# Substitutions in a minibinder against a GNAT family acetyltransferase

The target is a GNAT family acetyltransferase from Micrococcales.

Target sequence: MNGELVGLARIIGDGATICYLQDVLVSPSAQRTGLGRALVREAFAPYSSVRQHVLITDEEAGQKSFYESVGFAQLGESVPGRAFVRFAN

Starting binder sequence: MTEQEEFVAEVERRLREAADGDDPVSLVFLLNEDLSEETKEKIREAFRKAFGGSNVRIVFVTASGLDEDFSASDSLSSVIDHFIPLNQN

Structure prediction before any mutation:
Amino acid sequence: MNGELVGLARIIGDGATICYLQDVLVSPSAQRTGLGRALVREAFAPYSSVRQHVLITDEEAGQKSFYESVGFAQLGESVPGRAFVRFAN
Amino acid sequence: MTEQEEFVAEVERRLREAADGDDPVSLVFLLNEDLSEETKEKIREAFRKAFGGSNVRIVFVTASGLDEDFSASDSLSSVIDHFIPLNQN
């Protein structure tokens, strides 16, 4: 009985007001199987009492529809608001 | 390099980045098969040591459990051998 790693998610947050999804990686053999969506759901499950669930993506095709499929909304579209960012160096 | 090798390499890079940080983090490992609780605890201890203490939460989720019961999860055995040594850099 040996498990192989087929995905990784990393959440940063102290459990108070905000948690941030830093990484979602899915093995090529598990892609297009729904496991990516399930992985994100499980990663945020312990944070159900945290108000802000946040992530930032690039503009590669499919990113928007993927995160919308697990319940996120892009600020400034269907959910009003703005986010501001500054990248150091 | 194969797609699978690229996936493993990227996972290792992200775990190394997480181990360098001081922020509270949750790492969620998606596995293709369940592991025993004894094996999970050994793996948790190895990651806790690699990440320098209690600043990391380790969560195991199995792919088979996700289709039927997302609350069920087990541990890495063979996968851990690929990802343990990250906190020395």
């Amino acid at each position: 009985m040996n498990g192989e790693l087929v995905g990784l998610a990393r959440i940063i947050g102290d459990g108070a007001t905000i948690c941030y999804l830093q990484d979602v990686l899915v093995s090529p053999s598990a892609q297009r199987t729904g496991l990516g969506r399930a992985l994100v759901r499980e990663a945020f499950a312990p944070y159900s009492s945290v108000r802000q669930h946040v992530l930032i993506t690039d503009e590669e095709a499919g990113q928007k529809s993927f995160y919308e499929s697990v319940g996120f909304a892009q600020l400034g579209e269907s959910v009003p608001g703005r986010a501001f960012v500054r990248f150091a160096n | 390099m194969t797609e699978q090798e690229e996936f493993v390499a990227e996972v290792e890079r992200r775990l190394r980045e997480a181990a360098d940080g001081d922020d509270p983090v949750s790492l969620v490992f998606l596995l293709n098969e369940d592991l025993s609780e004894e094996t999970k605890e050994k793996i948790r201890e190895a990651f806790r040591k690699a990440f320098g203490g209690s600043n990391v939460r380790i969560v195991f989720v199995t792919a088979s459990g996700l289709d039927e019961d997302f609350s069920a999860s087990d541990s890495l055995s063979s996968v851990i051998d690929h990802f343990i040594p990250l906190n020395q850099n």

Every structure and every verdict on binding here comes from computational prediction, and none has been measured.

Round 1. Q: What does R14Y, in the first helix, do to the starting design? A: It ranks far worse. Binder Arg14 forms a salt bridge with target Asp23, despite lying near the like charge of target Arg10. Tyrosine touches target Leu8, Arg10, Asp23 and Leu25, but has no charge to pair with. The binder shifts, its Glu17 loses a salt bridge to target Arg10, and its Val11 leaves target Leu8. The added packing apparently cannot replace the charge pairs, and the starting design remains the incumbent, the best so far.

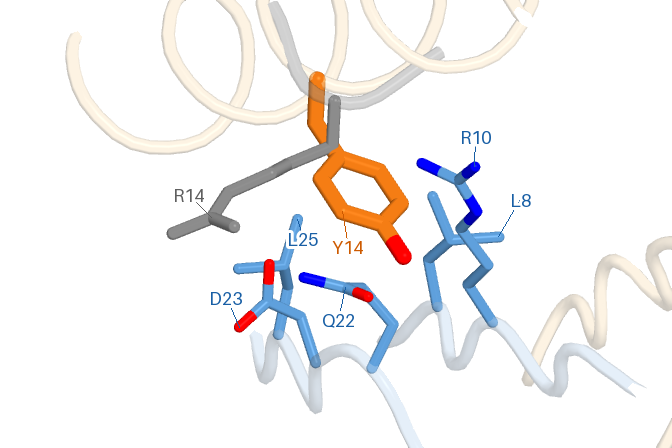
R14Y is shown with target Leu8, Arg10, Asp23 and Leu25, with the old side chain gray, the new one orange and target residues blue. Throughout, dashed lines are the polar contacts of just the one model drawn; the text counts only contacts that most of the models share.

Round 2. Q: How does L30D, in the first strand, fare? A: It is predicted to be very harmful and is dropped. Binder Leu30 makes backbone hydrogen bonds with target Val6 and Gly7 and nestles against them and target Leu35. With aspartate, the binder cannot be placed reliably on the target. The likely cause is the cost of burying a charge among nonpolar groups.

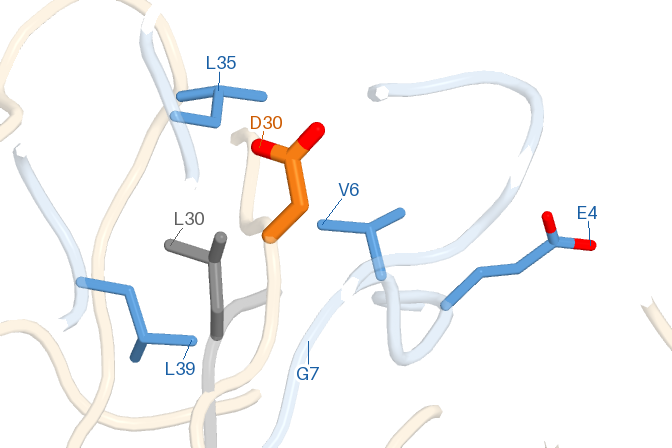
The L30D variant is laid onto the earlier pose, beside target Val6, Gly7, Leu35 and Leu39.

Round 3. Q: What comes of V28T, in the same strand? A: It ranks better and becomes the incumbent. Threonine is shaped like valine, with a hydroxyl in place of a methyl, and it keeps both the backbone hydrogen bond to target Ala9 and the contact with target Leu39 and Ala43. Elsewhere, binder Leu30 now reaches target Leu39, and binder Glu33 meets target Asn2. These additions may contribute, but the contacts of Thr28 itself do not explain the gain.

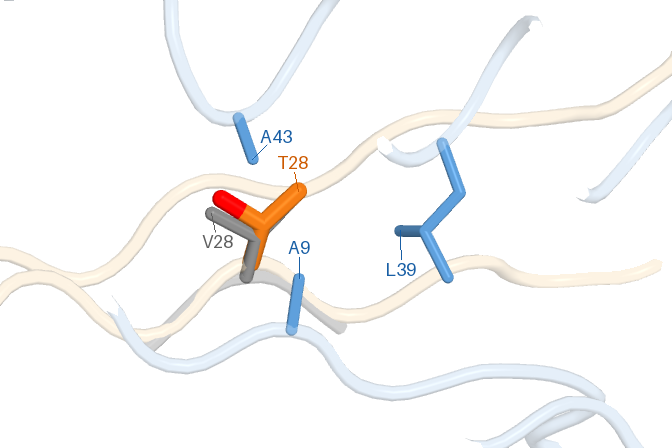
V28T is shown with target Ala9, Leu39 and Ala43.

Round 4. Q: What happens when the loop substitutions N32K, F70Y and A72I are combined? A: The design ranks about the same, so the incumbent stays. Binder Asn32 hydrogen bonds to the backbone of target Met1, Gly3 and Glu4. Lysine retains the bond between its own backbone and target Glu4 and exchanges the others for a salt bridge to that residue, perhaps an even trade. Neither Tyr70 nor Ile72 of the binder holds a lasting contact with the target.

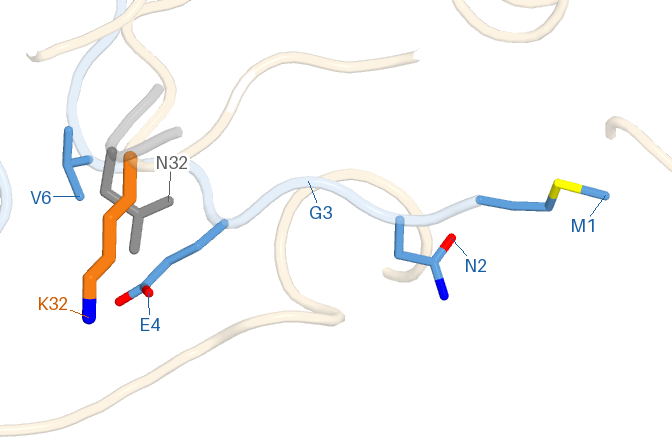
N32K is shown with target Met1, Asn2, Gly3, Glu4 and Val6.

Round 5. Q: How does V25T, at the start of the first strand, compare? A: It is predicted to be harmless, but brings no gain and is not kept. Both side chains rest against target Arg10, which suggests that this contact depends more on a small branched shape than on being wholly nonpolar.

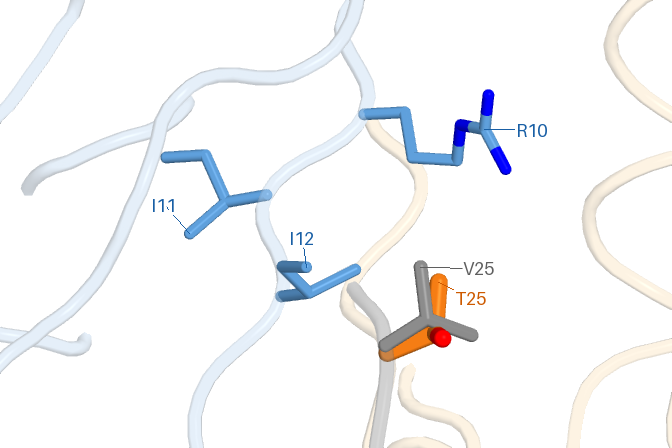
V25T is shown with target Arg10, Ile11 and Ile12.

Round 6. Q: What do L31I in the first strand, D69V in a loop and S75Q in the third helix do together? A: They leave the ranking about level, and none is adopted. Binder Leu31 lies against target Leu5, whereas isoleucine, in a shifted pose, only grazes target Glu4 and Val6. Binder Val69 and Gln75 brush target Thr33 and Leu5, respectively. The Leu31 contact may be dispensable, although the other substitutions could mask a cost.

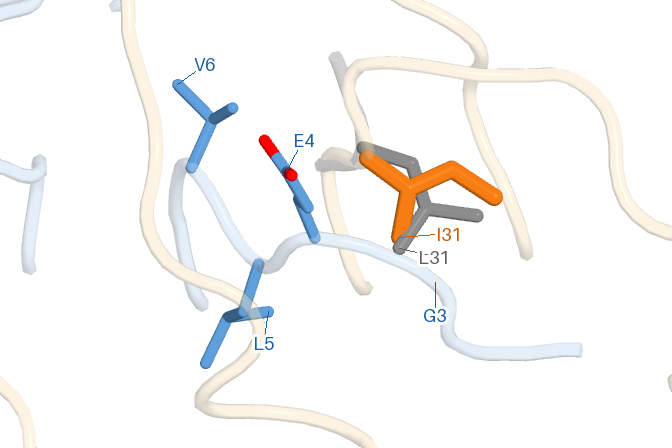
L31I is shown with target Gly3, Glu4, Leu5 and Val6.

Round 7. Q: Where does S26T, in the first strand, leave the design? A: It ranks level with the incumbent, which keeps Ser26. Either residue makes a backbone hydrogen bond with target Ile11 and leans on target Tyr47. Threonine adds a hydrogen bond to that tyrosine, but the pose moves and contacts with target Asn2, Val24 and Phe66 fall away. An extra hydrogen bond need not improve a design overall.

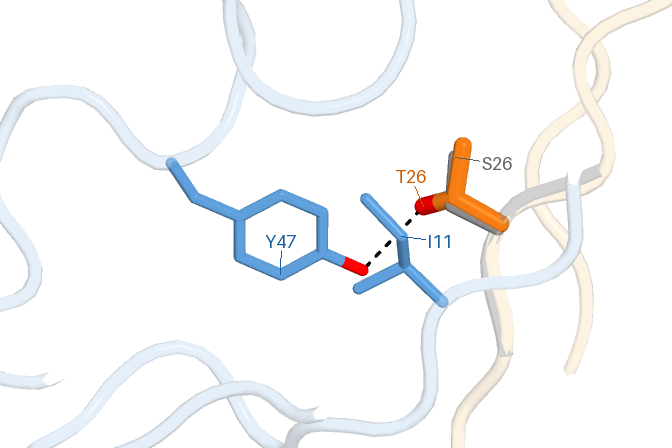
S26T is shown with target Ile11 and Tyr47.

Round 8. Q: What does L30D do now that the binder carries Thr28? A: It again ranks far worse and is rejected. In the incumbent, Leu30 sits against target Leu39 as well as Val6, Gly7 and Leu35. Aspartate once more yields no trustworthy pose, reinforcing the inference that this patch calls for a hydrophobic side chain.

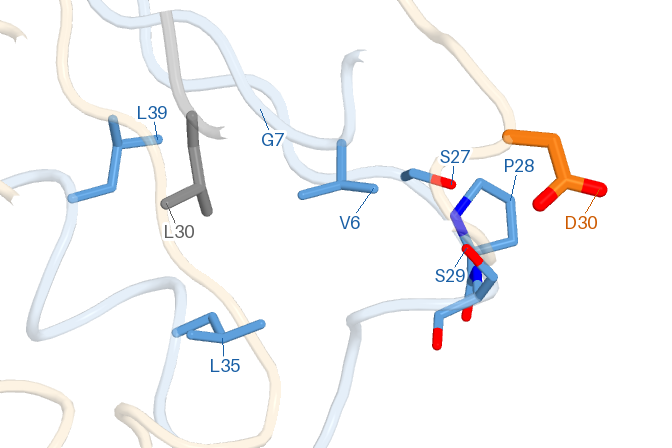
The L30D variant is overlaid on the incumbent's pose, near target Val6, Gly7, Leu35 and Leu39.

Round 9. Q: What is the effect of V11D, in the first helix? A: This substitution is predicted to be severely harmful, and the incumbent stands. Binder Val11 faces a cluster of target leucines, Leu5, Leu8 and Leu25. The variant has no dependable pose to inspect, but a carboxylate there would presumably have to shed water without finding a polar partner.

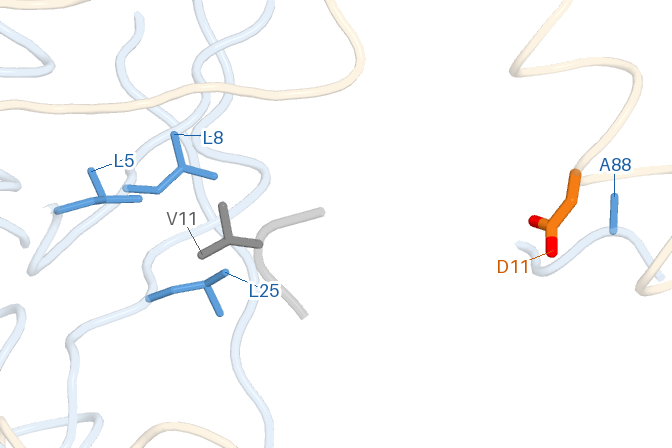
The V11D variant is overlaid on the incumbent's pose, near target Leu5, Leu8 and Leu25.

Round 10. Q: What follows from E3P in the first helix, E33K in a loop and T62V in the second strand? A: The set is predicted to be helpful, and all three pass into the new incumbent. Binder Pro3 touches target Pro28, as glutamate does. Binder Lys33 gives up target Asn2 and just skims target Gly3, while position 62 has no stable target contact before or after. The pose adjusts so that binder Phe7 reaches target Gly7, binder Phe70 meets target Ser29, and binder Ser75 hydrogen bonds to the backbone of target Leu5. Proline often suits the start of a helix and valine suits a strand, so the benefit may come through the binder's own fold, but no single substitution can be credited.

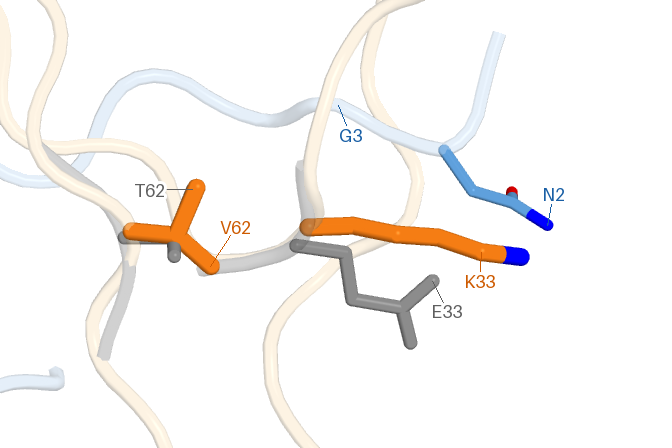
E33K and T62V are shown with target Asn2 and Gly3.

Round 11. Q: How does the design respond to F7L and R14K in the first helix, with N32M in a loop? A: It ranks far worse, and the set is discarded. Binder Phe7 spans two target segments, Leu5 to Gly7 and Leu25 to Pro28, whereas leucine reaches only target Val6 and Ser27. Binder Lys14 preserves the salt bridge to target Asp23. Binder Met32 keeps the backbone pairing with target Glu4 but lacks asparagine's additional hydrogen bond. Losing the ring is a plausible main cause, though the pose also shifts and the effects cannot be separated.

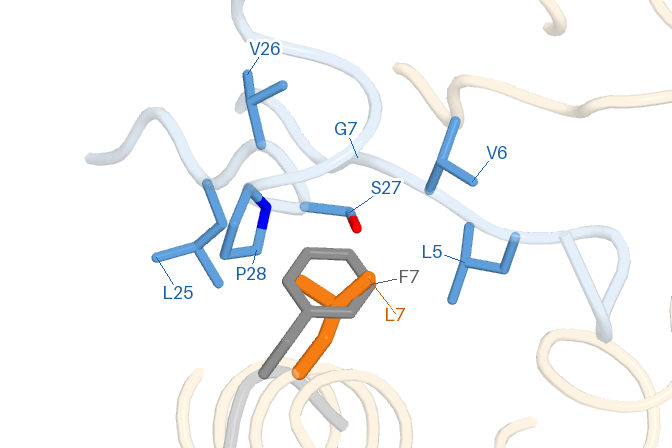
F7L is shown with target Leu5 to Gly7 and Leu25 to Pro28.

Round 12. Q: What about T28V in the first strand, K33L in a loop and T39W in the second helix? A: The combination ranks worse and is not carried forward. Binder Val28 keeps threonine's contacts and adds packing against target Ala9. Binder Leu33 hardly reaches target Gly3, and binder Trp39 settles against target Met1. These contacts do not account for the decline. It agrees with the preference for threonine in round 3, but the other two substitutions may share the responsibility.

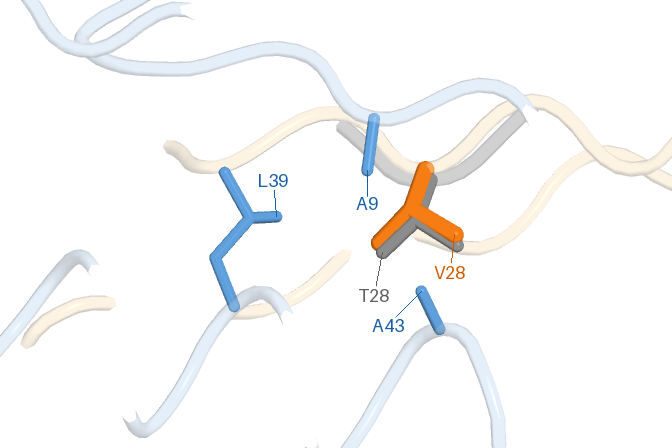
T28V is shown with target Ala9, Leu39 and Ala43.

Round 13. Q: How do F7M and E10Q in the first helix fare alongside R57K in the second strand? A: Together they are predicted to be very harmful, so the incumbent holds. Binder Met7 still contacts target Leu5, Val6, Gly7 and Ser27, but misses target Leu25, Val26 and Pro28. Binder Gln10 and Lys57 retain only glancing contact with target Leu25 and Pro46, respectively. A flexible chain seems a poor stand-in for a broad ring, although packing thins at all three sites.

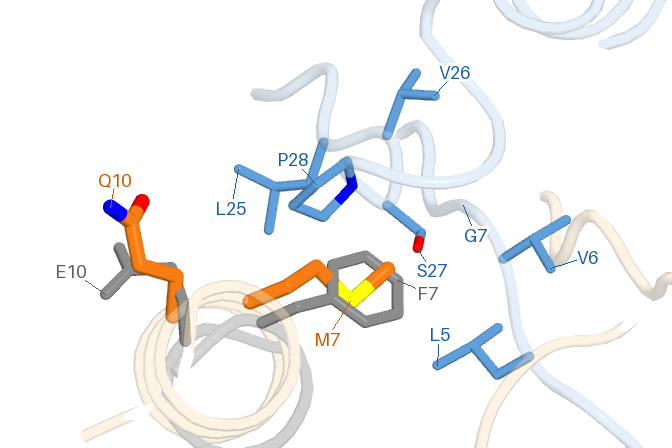
F7M and E10Q are shown with target Leu5 to Gly7 and Leu25 to Pro28.

Round 14. Q: What does K42R, in the second helix, do? A: The ranking is essentially unchanged, and the binder keeps Lys42. Neither residue engages the target consistently and both are positive, so the interface probably sees little difference.

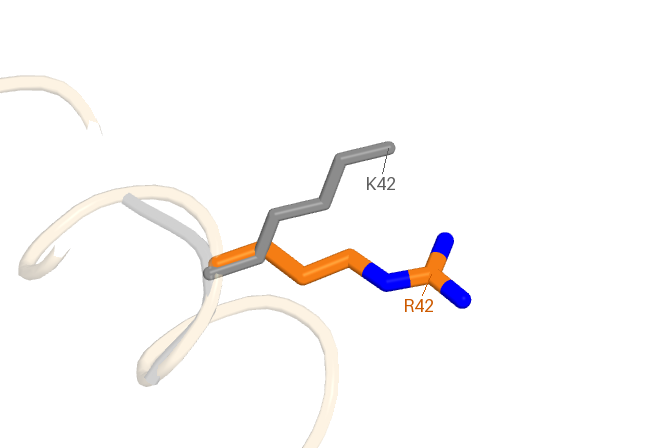
K42R is shown with no target residue close enough to draw.

Round 15. Q: What is the result of the loop substitution E68D? A: It is predicted to be harmless, though it does not displace the incumbent. The side chain shortens and stays negative, and at neither length does it make a persistent contact with the target.

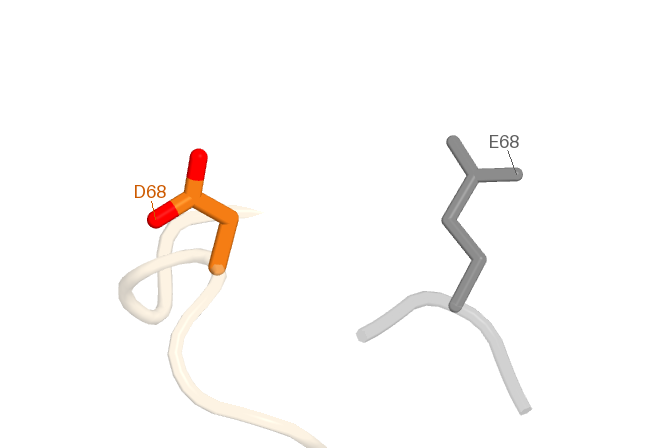
E68D is shown with the old binder laid onto the new pose and no target residue near enough to draw.

Round 16. Q: What happens with F7Y in the first helix plus T28F and L31N in the first strand? A: The variant ranks far worse and is set aside. Binder Tyr7 stays on target Leu25 to Pro28, but hydrogen bonds to the backbone of target Leu5 and Gly7 in place of packing there. The bulky binder Phe28 leaves target Leu39 and spreads onto target Ile11, Pro46 and Tyr47. Binder Asn31 scarcely touches target Leu5, and binder Val11 loses target Leu5 and Leu8. Looser packing around these leucines may outweigh the new contacts, but no one substitution can be blamed.

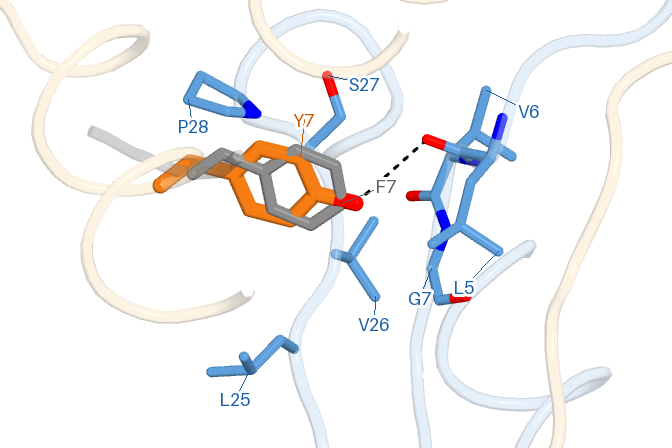
F7Y is shown with target Leu5 to Gly7 and Leu25 to Pro28.

Round 17. Q: How does V25T behave in the present incumbent? A: As in round 5, it ranks about the same and is not retained. Threonine again takes over valine's contact with target Arg10, so tolerance of a hydroxyl at this strand position holds in both backgrounds.

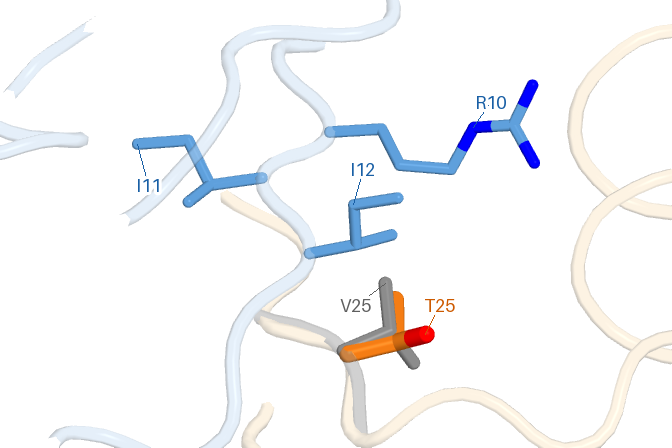
V25T is shown beside target Arg10, Ile11 and Ile12.

Round 18. Q: What comes of I80L, in the third helix? A: The swap is predicted to be neutral, and the binder keeps Ile80. In this pose neither residue holds on to the target, and their similar size and hydrophobicity probably leave the helix much as it is.

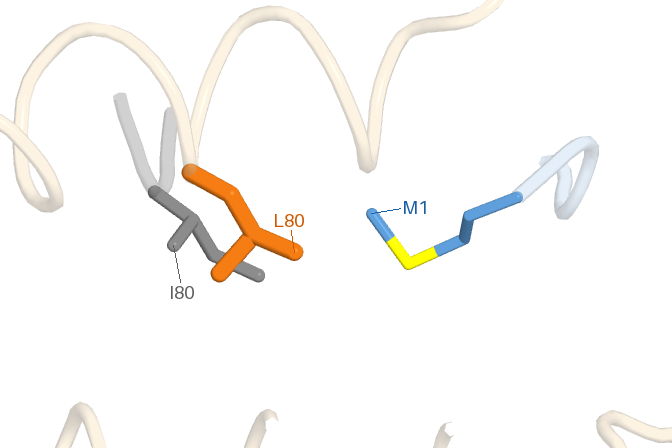
I80L is shown with target Met1.

Round 19. Q: How does A18L, in the first helix, compare? A: It ranks far worse and is dropped. Both alanine and leucine contact target Arg10, but with the larger residue the binder shifts. Its Val11 leaves target Leu8, its Leu66 leaves target Leu35, and a hydrogen bond from its Asn32 moves from the backbone of target Glu4 to that of Gly3. A new salt bridge between binder Glu68 and target Arg41 does not make up the difference. The position seems to have room only for a small side chain.

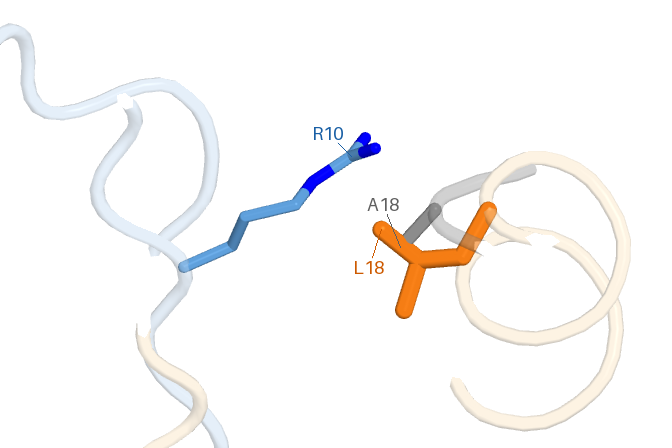
A18L is shown with target Arg10.

The best design overall is the incumbent from round 10, which carries E3P, V28T, E33K and T62V. It ranks far better than the starting design, and its interface is predicted with confidence.

Final binder sequence: MTPQEEFVAEVERRLREAADGDDPVSLTFLLNKDLSEETKEKIREAFRKAFGGSNVRIVFVVASGLDEDFSASDSLSSVIDHFIPLNQN

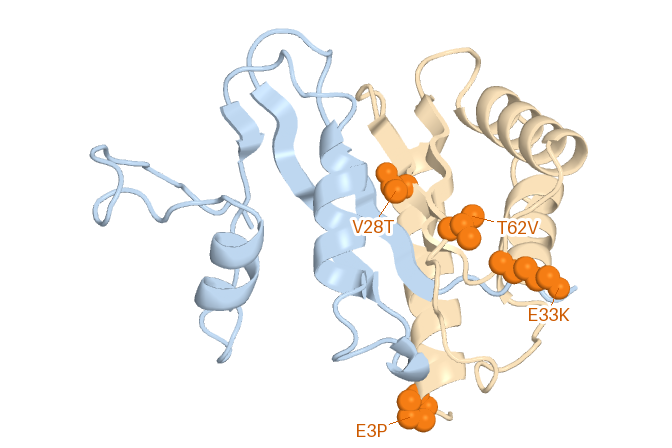
The final complex is shown with the target pale blue, the binder pale orange and the side chains that differ from the start as orange spheres.

Against this target, the predictions favor a binder whose first strand and flanking loops pair with the target backbone between Glu4 and Gly13, while its first helix covers the neighboring nonpolar surface. Hydrophobic side chains appear essential at binder position 30, facing target Val6, Leu35 and Leu39, and at binder position 11, facing target Leu5 and Leu8. Phenylalanine is favored at binder position 7, where it bridges two target segments, although every replacement comes with other substitutions.

Near target Asp23 and Arg10, the predictions favor the complementary charges of binder Arg14 and Glu17, along with a small residue such as alanine at binder position 18. Threonine is preferred to valine at binder position 28, and binder Pro3, Lys33 and Val62 are supported only as a group. Conservative substitutions at binder positions 25, 26, 42, 68 and 80 make little predicted difference. The changes to avoid, by these predictions, are putting aspartate in the hydrophobic patches, adding bulk at binder position 18, and trading the salt bridge at binder position 14 for more packing.